The target was a PilZ domain-containing protein from Bacillales.

Target sequence: MSENRREFFRVIFNQAVNGKVSISRGAFLPIEIYNVSAGGLFFISSLNIPLEESLYCSFEILDSSFLLEGTVVRKSTGAEMIEYGVEFSVDQGTSSELFKQLNYSQMRKRKRKGSRVE

Starting nanobody (VHH), numbered sequentially along the chain: DVQLVESGGGLVQPGGSLRLSCAASGFTSSIKLMGWFRQAPGKEREFIGAIIVSEGAAWYAYSEKGRFTISRDNSKNTLYLQMNSLRPEDTAVYYCAASQYSYISTNNMEYWGQGTLVTVSS

A model of the two together, with the target as the first chain:
Amino acid sequence: MSENRREFFRVIFNQAVNGKVSISRGAFLPIEIYNVSAGGLFFISSLNIPLEESLYCSFEILDSSFLLEGTVVRKSTGAEMIEYGVEFSVDQGTSSELFKQLNYSQMRKRKRKGSRVE
Amino acid sequence: DVQLVESGGGLVQPGGSLRLSCAASGFTSSIKLMGWFRQAPGKEREFIGAIIVSEGAAWYAYSEKGRFTISRDNSKNTLYLQMNSLRPEDTAVYYCAASQYSYISTNNMEYWGQGTLVTVSS
Repeated sequence: MSENRREFFRVIFNQAVNGKVSISRGAFLPIEIYNVSAGGLFFISSLNIPLEESLYCSFEILDSSFLLEGTVVRKSTGAEMIEYGVEFSVDQGTSSELFKQLNYSQMRKRKRKGSRVE
Repeated sequence: DVQLVESGGGLVQPGGSLRLSCAASGFTSSIKLMGWFRQAPGKEREFIGAIIVSEGAAWYAYSEKGRFTISRDNSKNTLYLQMNSLRPEDTAVYYCAASQYSYISTNNMEYWGQGTLVTVSS
């Protein structure tokens, strides 16, 4: 299977999801994640992170905890908070599992009639 | 070809502390993550936390209350779990796990130890 054929669904959260980030292999610090796909994520933080900085991003989807290495490719500064886009740099097995968990999460929501979104 | 051996479990009083060890051996150069899980009687395995092998940075399940600390000794290829302020509900078999991938899951880890029993009882 060609790596170039991966599909990237982007799950947009109704409420930002708690996650953590390690900058330049430092301690993990909290962030708020807007959305996630198998290829990247967007988050908000008061942390000041340079473009092209290397990150580890950690978050949970269903019963799996992900730790994804990535690079800051987008930075947009607001009044007190900064918006970041991260492009993941992870092995194919991890990317495939994240894609499956994102899809399963969305399919579970659609199957549970009347379920409240967290 | 990776073997994980836990040790340090035992009987401890409520409020006590215990340090678990997980020695890794075999073909360990490909291991990216190591972590701790536990399984209480009649319950599913529960993720506690994990560490990046190359860097030593740890992260924990969001449900973790800050009583447990994960660390690693690179020179001994050994993972530790320091448990403080133990309560009867911490009674479980504690498992070490390892992965060559960037994720940890109760159902999808590649390598597991045999487990070590921790009993918290007065």

All structures and effects on binding were predicted computationally, and none was measured.

Round 1 made the swap I104L in the binder's CDR3, and the design ranked better. Leucine kept isoleucine's backbone-to-backbone hydrogen bond with the target's Ser65. Elsewhere, binder Thr106 gained a similar bond with target Asp63, while binder Trp59 lost its hydrogen bond to target Ser65. Moving the side chain's branch point away from the backbone may have helped the loop settle against the target. Leu104 entered the template, the best design so far.

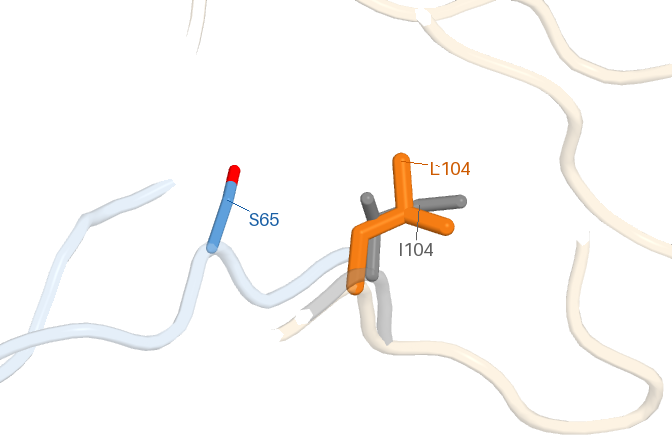
I104L beside target Ser65, with the old side chain in gray, the new one in orange and target residues in blue. The close-ups each come from a single predicted structure, whose polar contacts are dashed; the discussion ignores those that don't recur across predictions.

In round 2, S105N at the next CDR3 position ranked far worse. Serine had rested against the target's Ser64 and hydrogen-bonded to it. The variant could not be placed reliably on the target, so there were no new contacts to explain the drop.

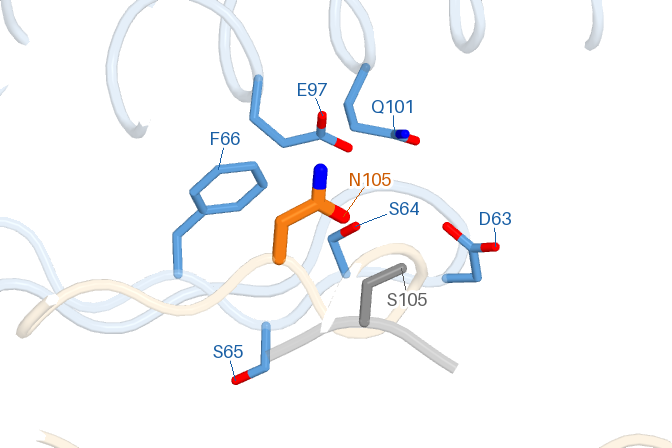
S105N laid onto the earlier design's pose, near target Asp63, Ser64 and Glu97.

Y103I, also in CDR3, ranked far worse in round 3. Tyrosine had packed against the target's strand residue Phe66 and helix residues Thr94 and Glu97. With isoleucine no dependable binding mode emerged, perhaps because a short, branched side chain could not bridge strand and helix.

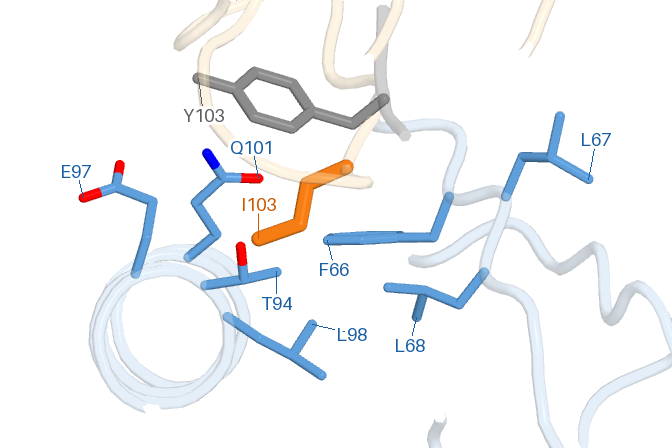
Y103I among target Phe66, Leu68, Thr94 and Glu97.

Round 4 tried Y101S in CDR3, which ranked far worse. The tyrosine had lain against Gly93 in the target's helix, and the serine variant's placement was uncertain. A glycine leaves room for a ring to approach the helix backbone, a surface that serine was probably too small to cover.

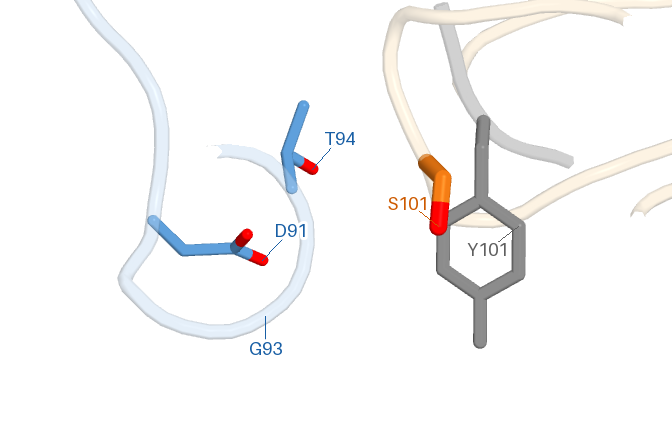
Y101S near target Asp91, Gly93 and Thr94.

With A57L in CDR2, the round 5 design ranked better. Alanine had only grazed the target's Phe28, whereas leucine packed against it and also reached target Arg25 and Tyr56. The larger nonpolar side chain seemed to fill spare room beside these rings, and the template took on Leu57.

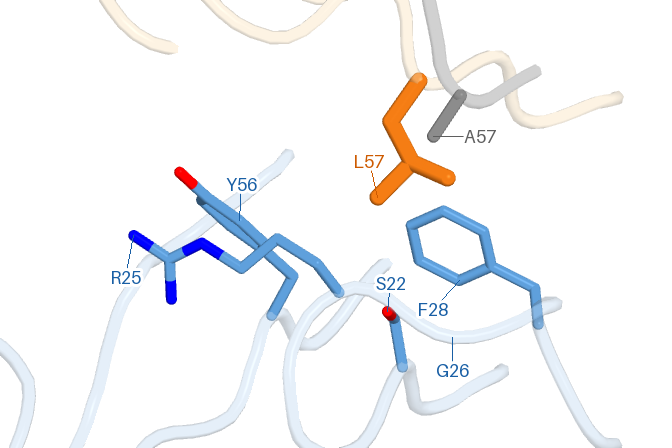
A57L with target Arg25, Phe28 and Tyr56.

Round 6 returned to CDR3 with Y103G and ranked far worse. In place of tyrosine's packing with target Phe66, Thr94 and Glu97, glycine merely brushed target Leu67, Leu68 and Thr94. Binder Tyr101 also left target Gly93, and binder Ser102 lost its backbone hydrogen bonds to target Leu67 and Thr94, suggesting that the ring had anchored this whole stretch.

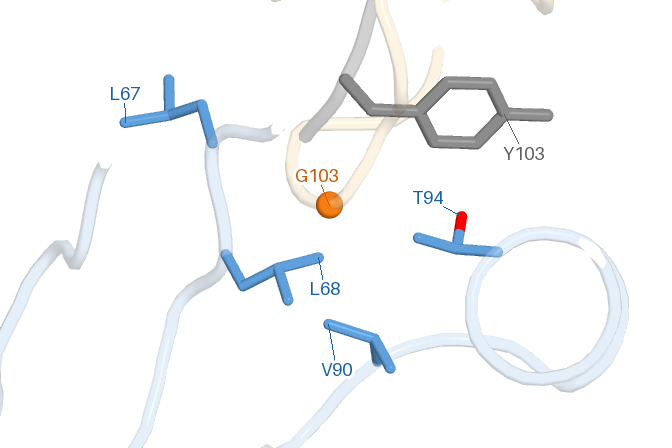
Y103G, with the old binder laid onto the new pose, near target Leu67, Leu68 and Thr94.

The CDR3 swap N107F left the ranking about the same in round 7. Asparagine's hydrogen bond to the target's loop residue Asp63 gave way to packing against that residue. The exchange brought no evident benefit, and Asn107 stayed.

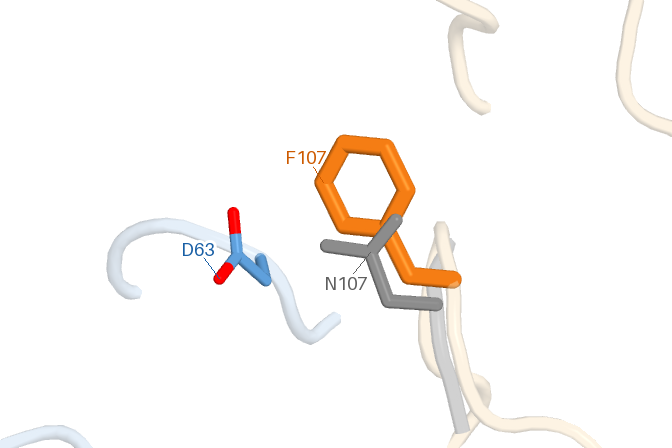
N107F beside target Asp63.

Round 8 introduced S102G in CDR3, and it ranked better. Glycine gave up serine's packing against target Thr94 but kept the hydrogen bonds from its own backbone to Thr94 and to the backbone of target Leu67. Binder Leu33 now touched target Leu67, and binder Tyr62 gained a hydrogen bond to target Asn18. The main chain appeared to do the work here, possibly fitting more easily without a side chain. Gly102 joined Leu57 and Leu104 in the template.

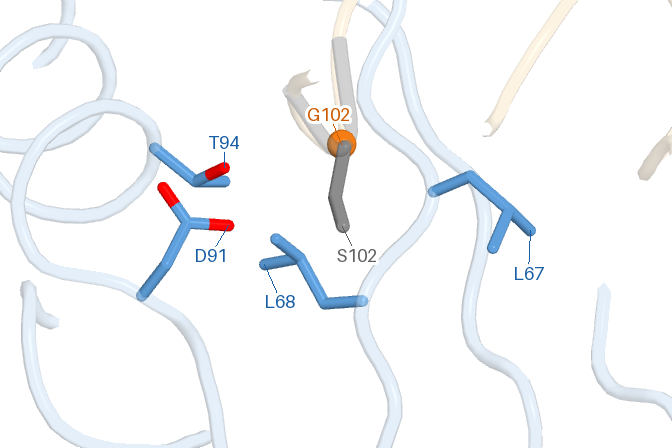
S102G with target Leu67, Leu68, Asp91 and Thr94.

N107R, in round 9, ranked about level with the template. Arginine replaced the hydrogen bond to target Asp63 with packing and a salt bridge. Binder Trp59 lost its hydrogen bond to target Ser65, which had reappeared in the template. Pairing the charges gave no net gain, as often happens where water competes for them.

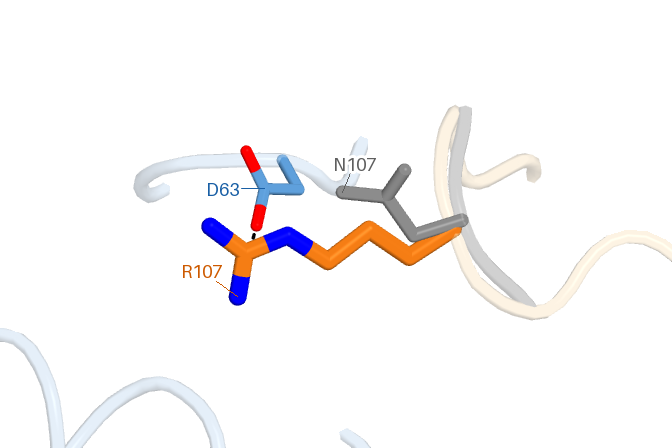
N107R beside target Asp63.

In round 10, the CDR2 swap I52Q ranked worse. Isoleucine had packed against target Tyr56 and Leu67; glutamine still touched Leu67 but hydrogen-bonded to Tyr56 instead. Binder Leu57 shifted from target Arg25 to Tyr56, binder Leu33 left target Leu67, and the backbone of binder Tyr60 lost a hydrogen bond to target Lys20. A polar amide probably suited this hydrophobic patch poorly.

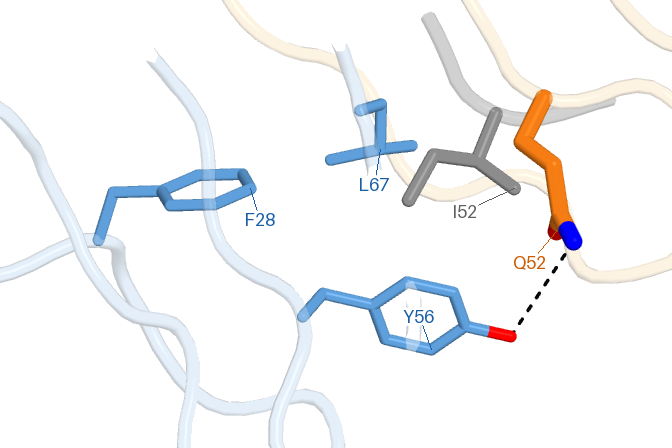
I52Q with target Phe28, Tyr56 and Leu67.

Round 11 repeated S105N on the current template, and it ranked about the same. Serine had hydrogen-bonded to target Ser64 and the backbone of Asp63; asparagine bonded to target Ser64 and Glu97 and leaned on Asp63. Binder Thr106 gained a hydrogen bond to Asp63's backbone, while binder Trp59, Asn107 and Asn108 lost theirs to the target. The contrast with round 2 suggested that this swap's effect depended on the surrounding sequence. Ser105 was kept.

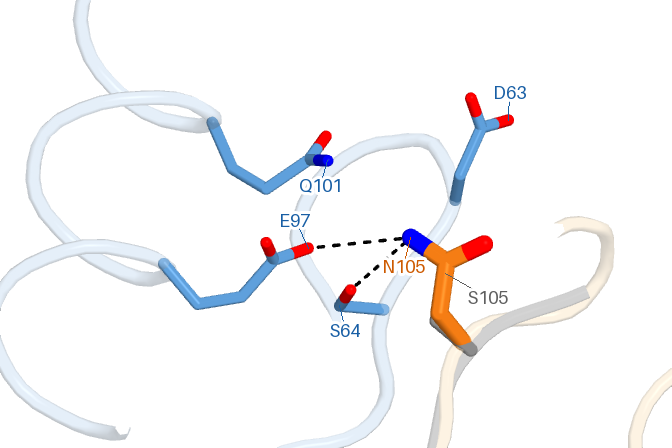
S105N among target Asp63, Ser64, Glu97 and Gln101.

The ranking hardly moved with N107Y in round 12. Unlike asparagine, tyrosine made no lasting contact with the target. Binder Ser105 also let go of target Asp63 and Ser64, although binder Thr106 gained a hydrogen bond to Asp63's backbone. The contact made by binder Asn107 thus looked dispensable.

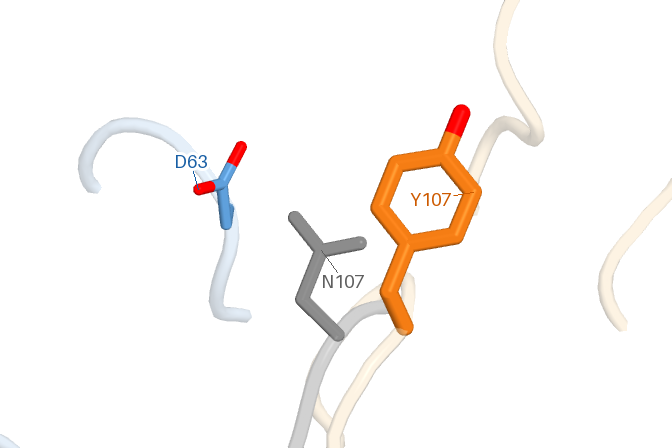
N107Y shown with target Asp63.

Round 13 tested T106N in CDR3, which ranked on a par with the template. Asparagine preserved threonine's main-chain pairing with target Asp63 and added packing there. That may have been offset by binder Ser105 losing contact with target Ser64 and binder Asn107 losing its bond to target Asp63. Thr106 remained.

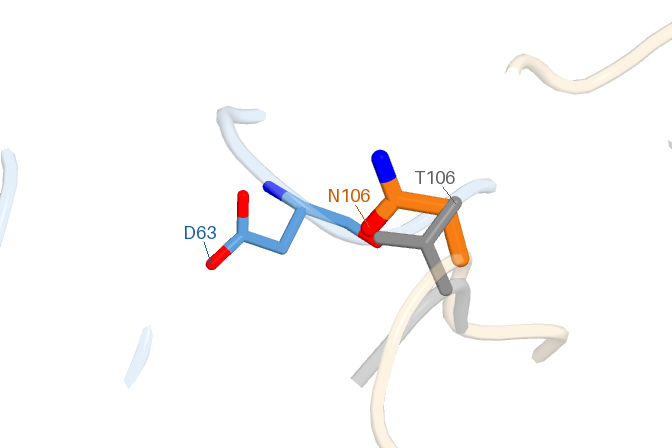
T106N beside target Asp63.

Y103H ranked far worse in round 14. Histidine retained tyrosine's packing with target Phe66 and Glu97 but not with Thr94, and binder Tyr62 lost its hydrogen bond to target Asn18. Together with the isoleucine and glycine results, this suggested that the site needed tyrosine's full size, for which a smaller, more polar ring was no substitute.

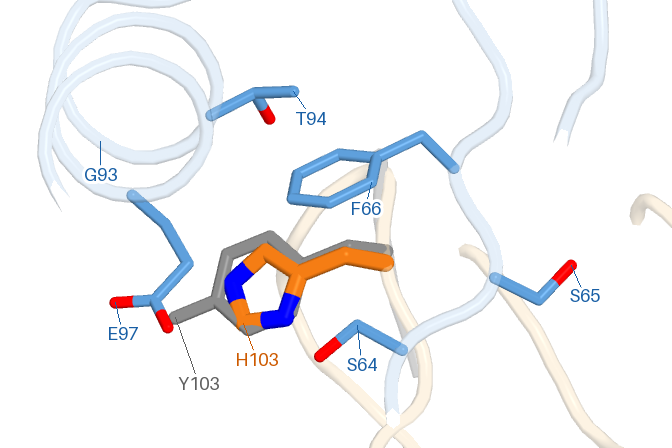
Y103H among target Phe66, Thr94 and Glu97.

In round 15, the design carrying L104Y ranked far worse. Tyrosine lay against target Ser65 without the backbone hydrogen bond that both leucine and isoleucine had made. Binder Leu33 lost contact with target Leu67, and binder Trp59 lost its packing with target Ser58 and its bond to Ser65. The bulky ring may have pushed the paired backbones apart.

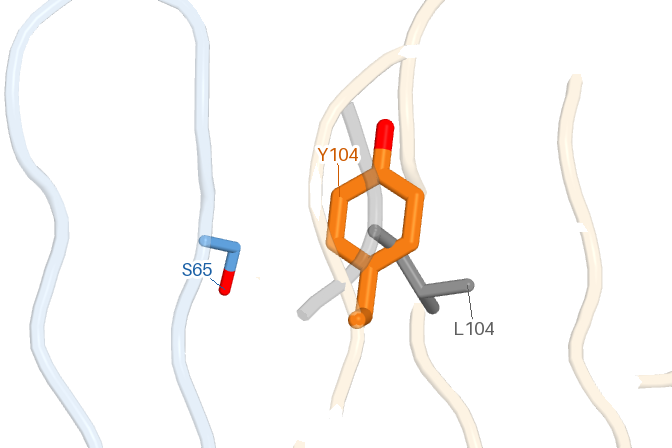
L104Y beside target Ser65.

Round 16 brought G102Q, which ranked worse. Glutamine kept glycine's backbone bonds, packed against target Val90 and Thr94, and hydrogen-bonded to the backbone of target Asp91. Binder Thr106 gained a bond to target Asp63's backbone, while binder Ser105 stopped packing against target Ser64. These contacts did not explain the decline, though the serine and glutamine results both hinted that a side chain here carried a cost.

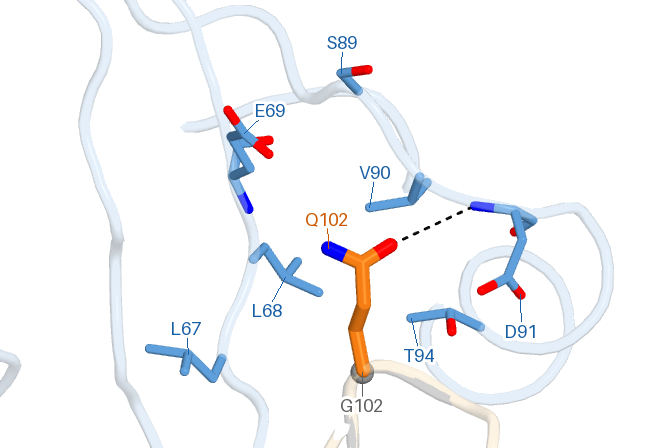
G102Q with target Leu67, Val90, Asp91 and Thr94.

After the CDR2 swap W59E in round 17, the design ranked about the same. Glutamate packed against target Phe28, Ser58 and Leu67 as tryptophan had, but traded the hydrogen bond to target Ser65 for a salt bridge with target Lys20. Binder Tyr60 and Asn108 lost hydrogen bonds to target Lys20 and Glu97, respectively, and binder Ser105 lost its packing with target Ser64. Gains and losses apparently balanced, and Trp59 stayed.

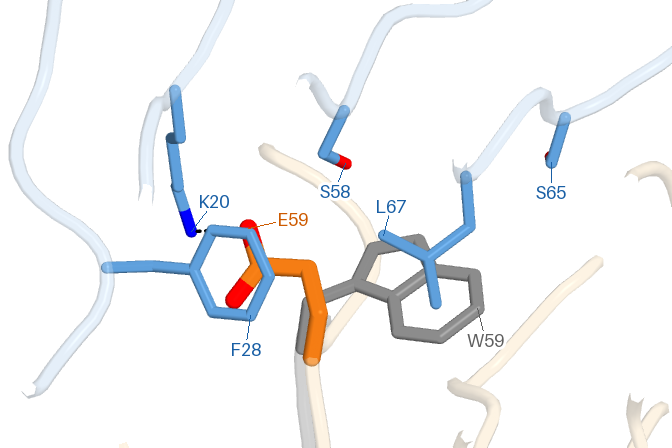
W59E among target Lys20, Phe28, Ser58, Ser65 and Leu67.

The best design overall combined A57L, S102G and I104L. It ranked far better than the starting nanobody, and its interface was predicted with confidence.

Final sequence: DVQLVESGGGLVQPGGSLRLSCAASGFTSSIKLMGWFRQAPGKEREFIGAIIVSEGLAWYAYSEKGRFTISRDNSKNTLYLQMNSLRPEDTAVYYCAASQYGYLSTNNMEYWGQGTLVTVSS

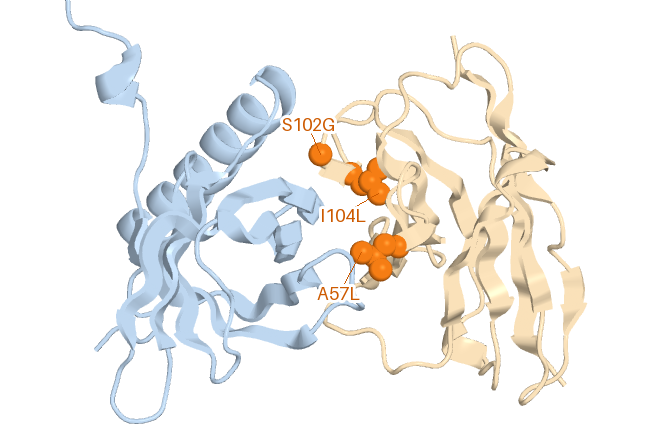
The whole final complex, with the target in pale blue, the binder in pale orange and the side chains changed by A57L, S102G and I104L as orange spheres.

The predictions favored a binder whose CDR3 backbone, at positions 102, 104 and 106, paired with the target's Leu67, Ser65 and Asp63. Glycine did best at 102 and leucine at 104, with tyrosines at 101 and 103 covering the target's helix. In CDR2, they favored aliphatic side chains: Ile52 against target Tyr56 and Leu67, and Leu57 against target Arg25 and Phe28.

Binder positions 59, 106 and 107 tolerated the swaps tried without improving, even when a salt bridge formed, and serine was the safer choice at 105. For predicted binding, the changes to avoid were smaller residues at 101 or 103, a long side chain at 102, a bulky ring at 104 and a polar amide at 52.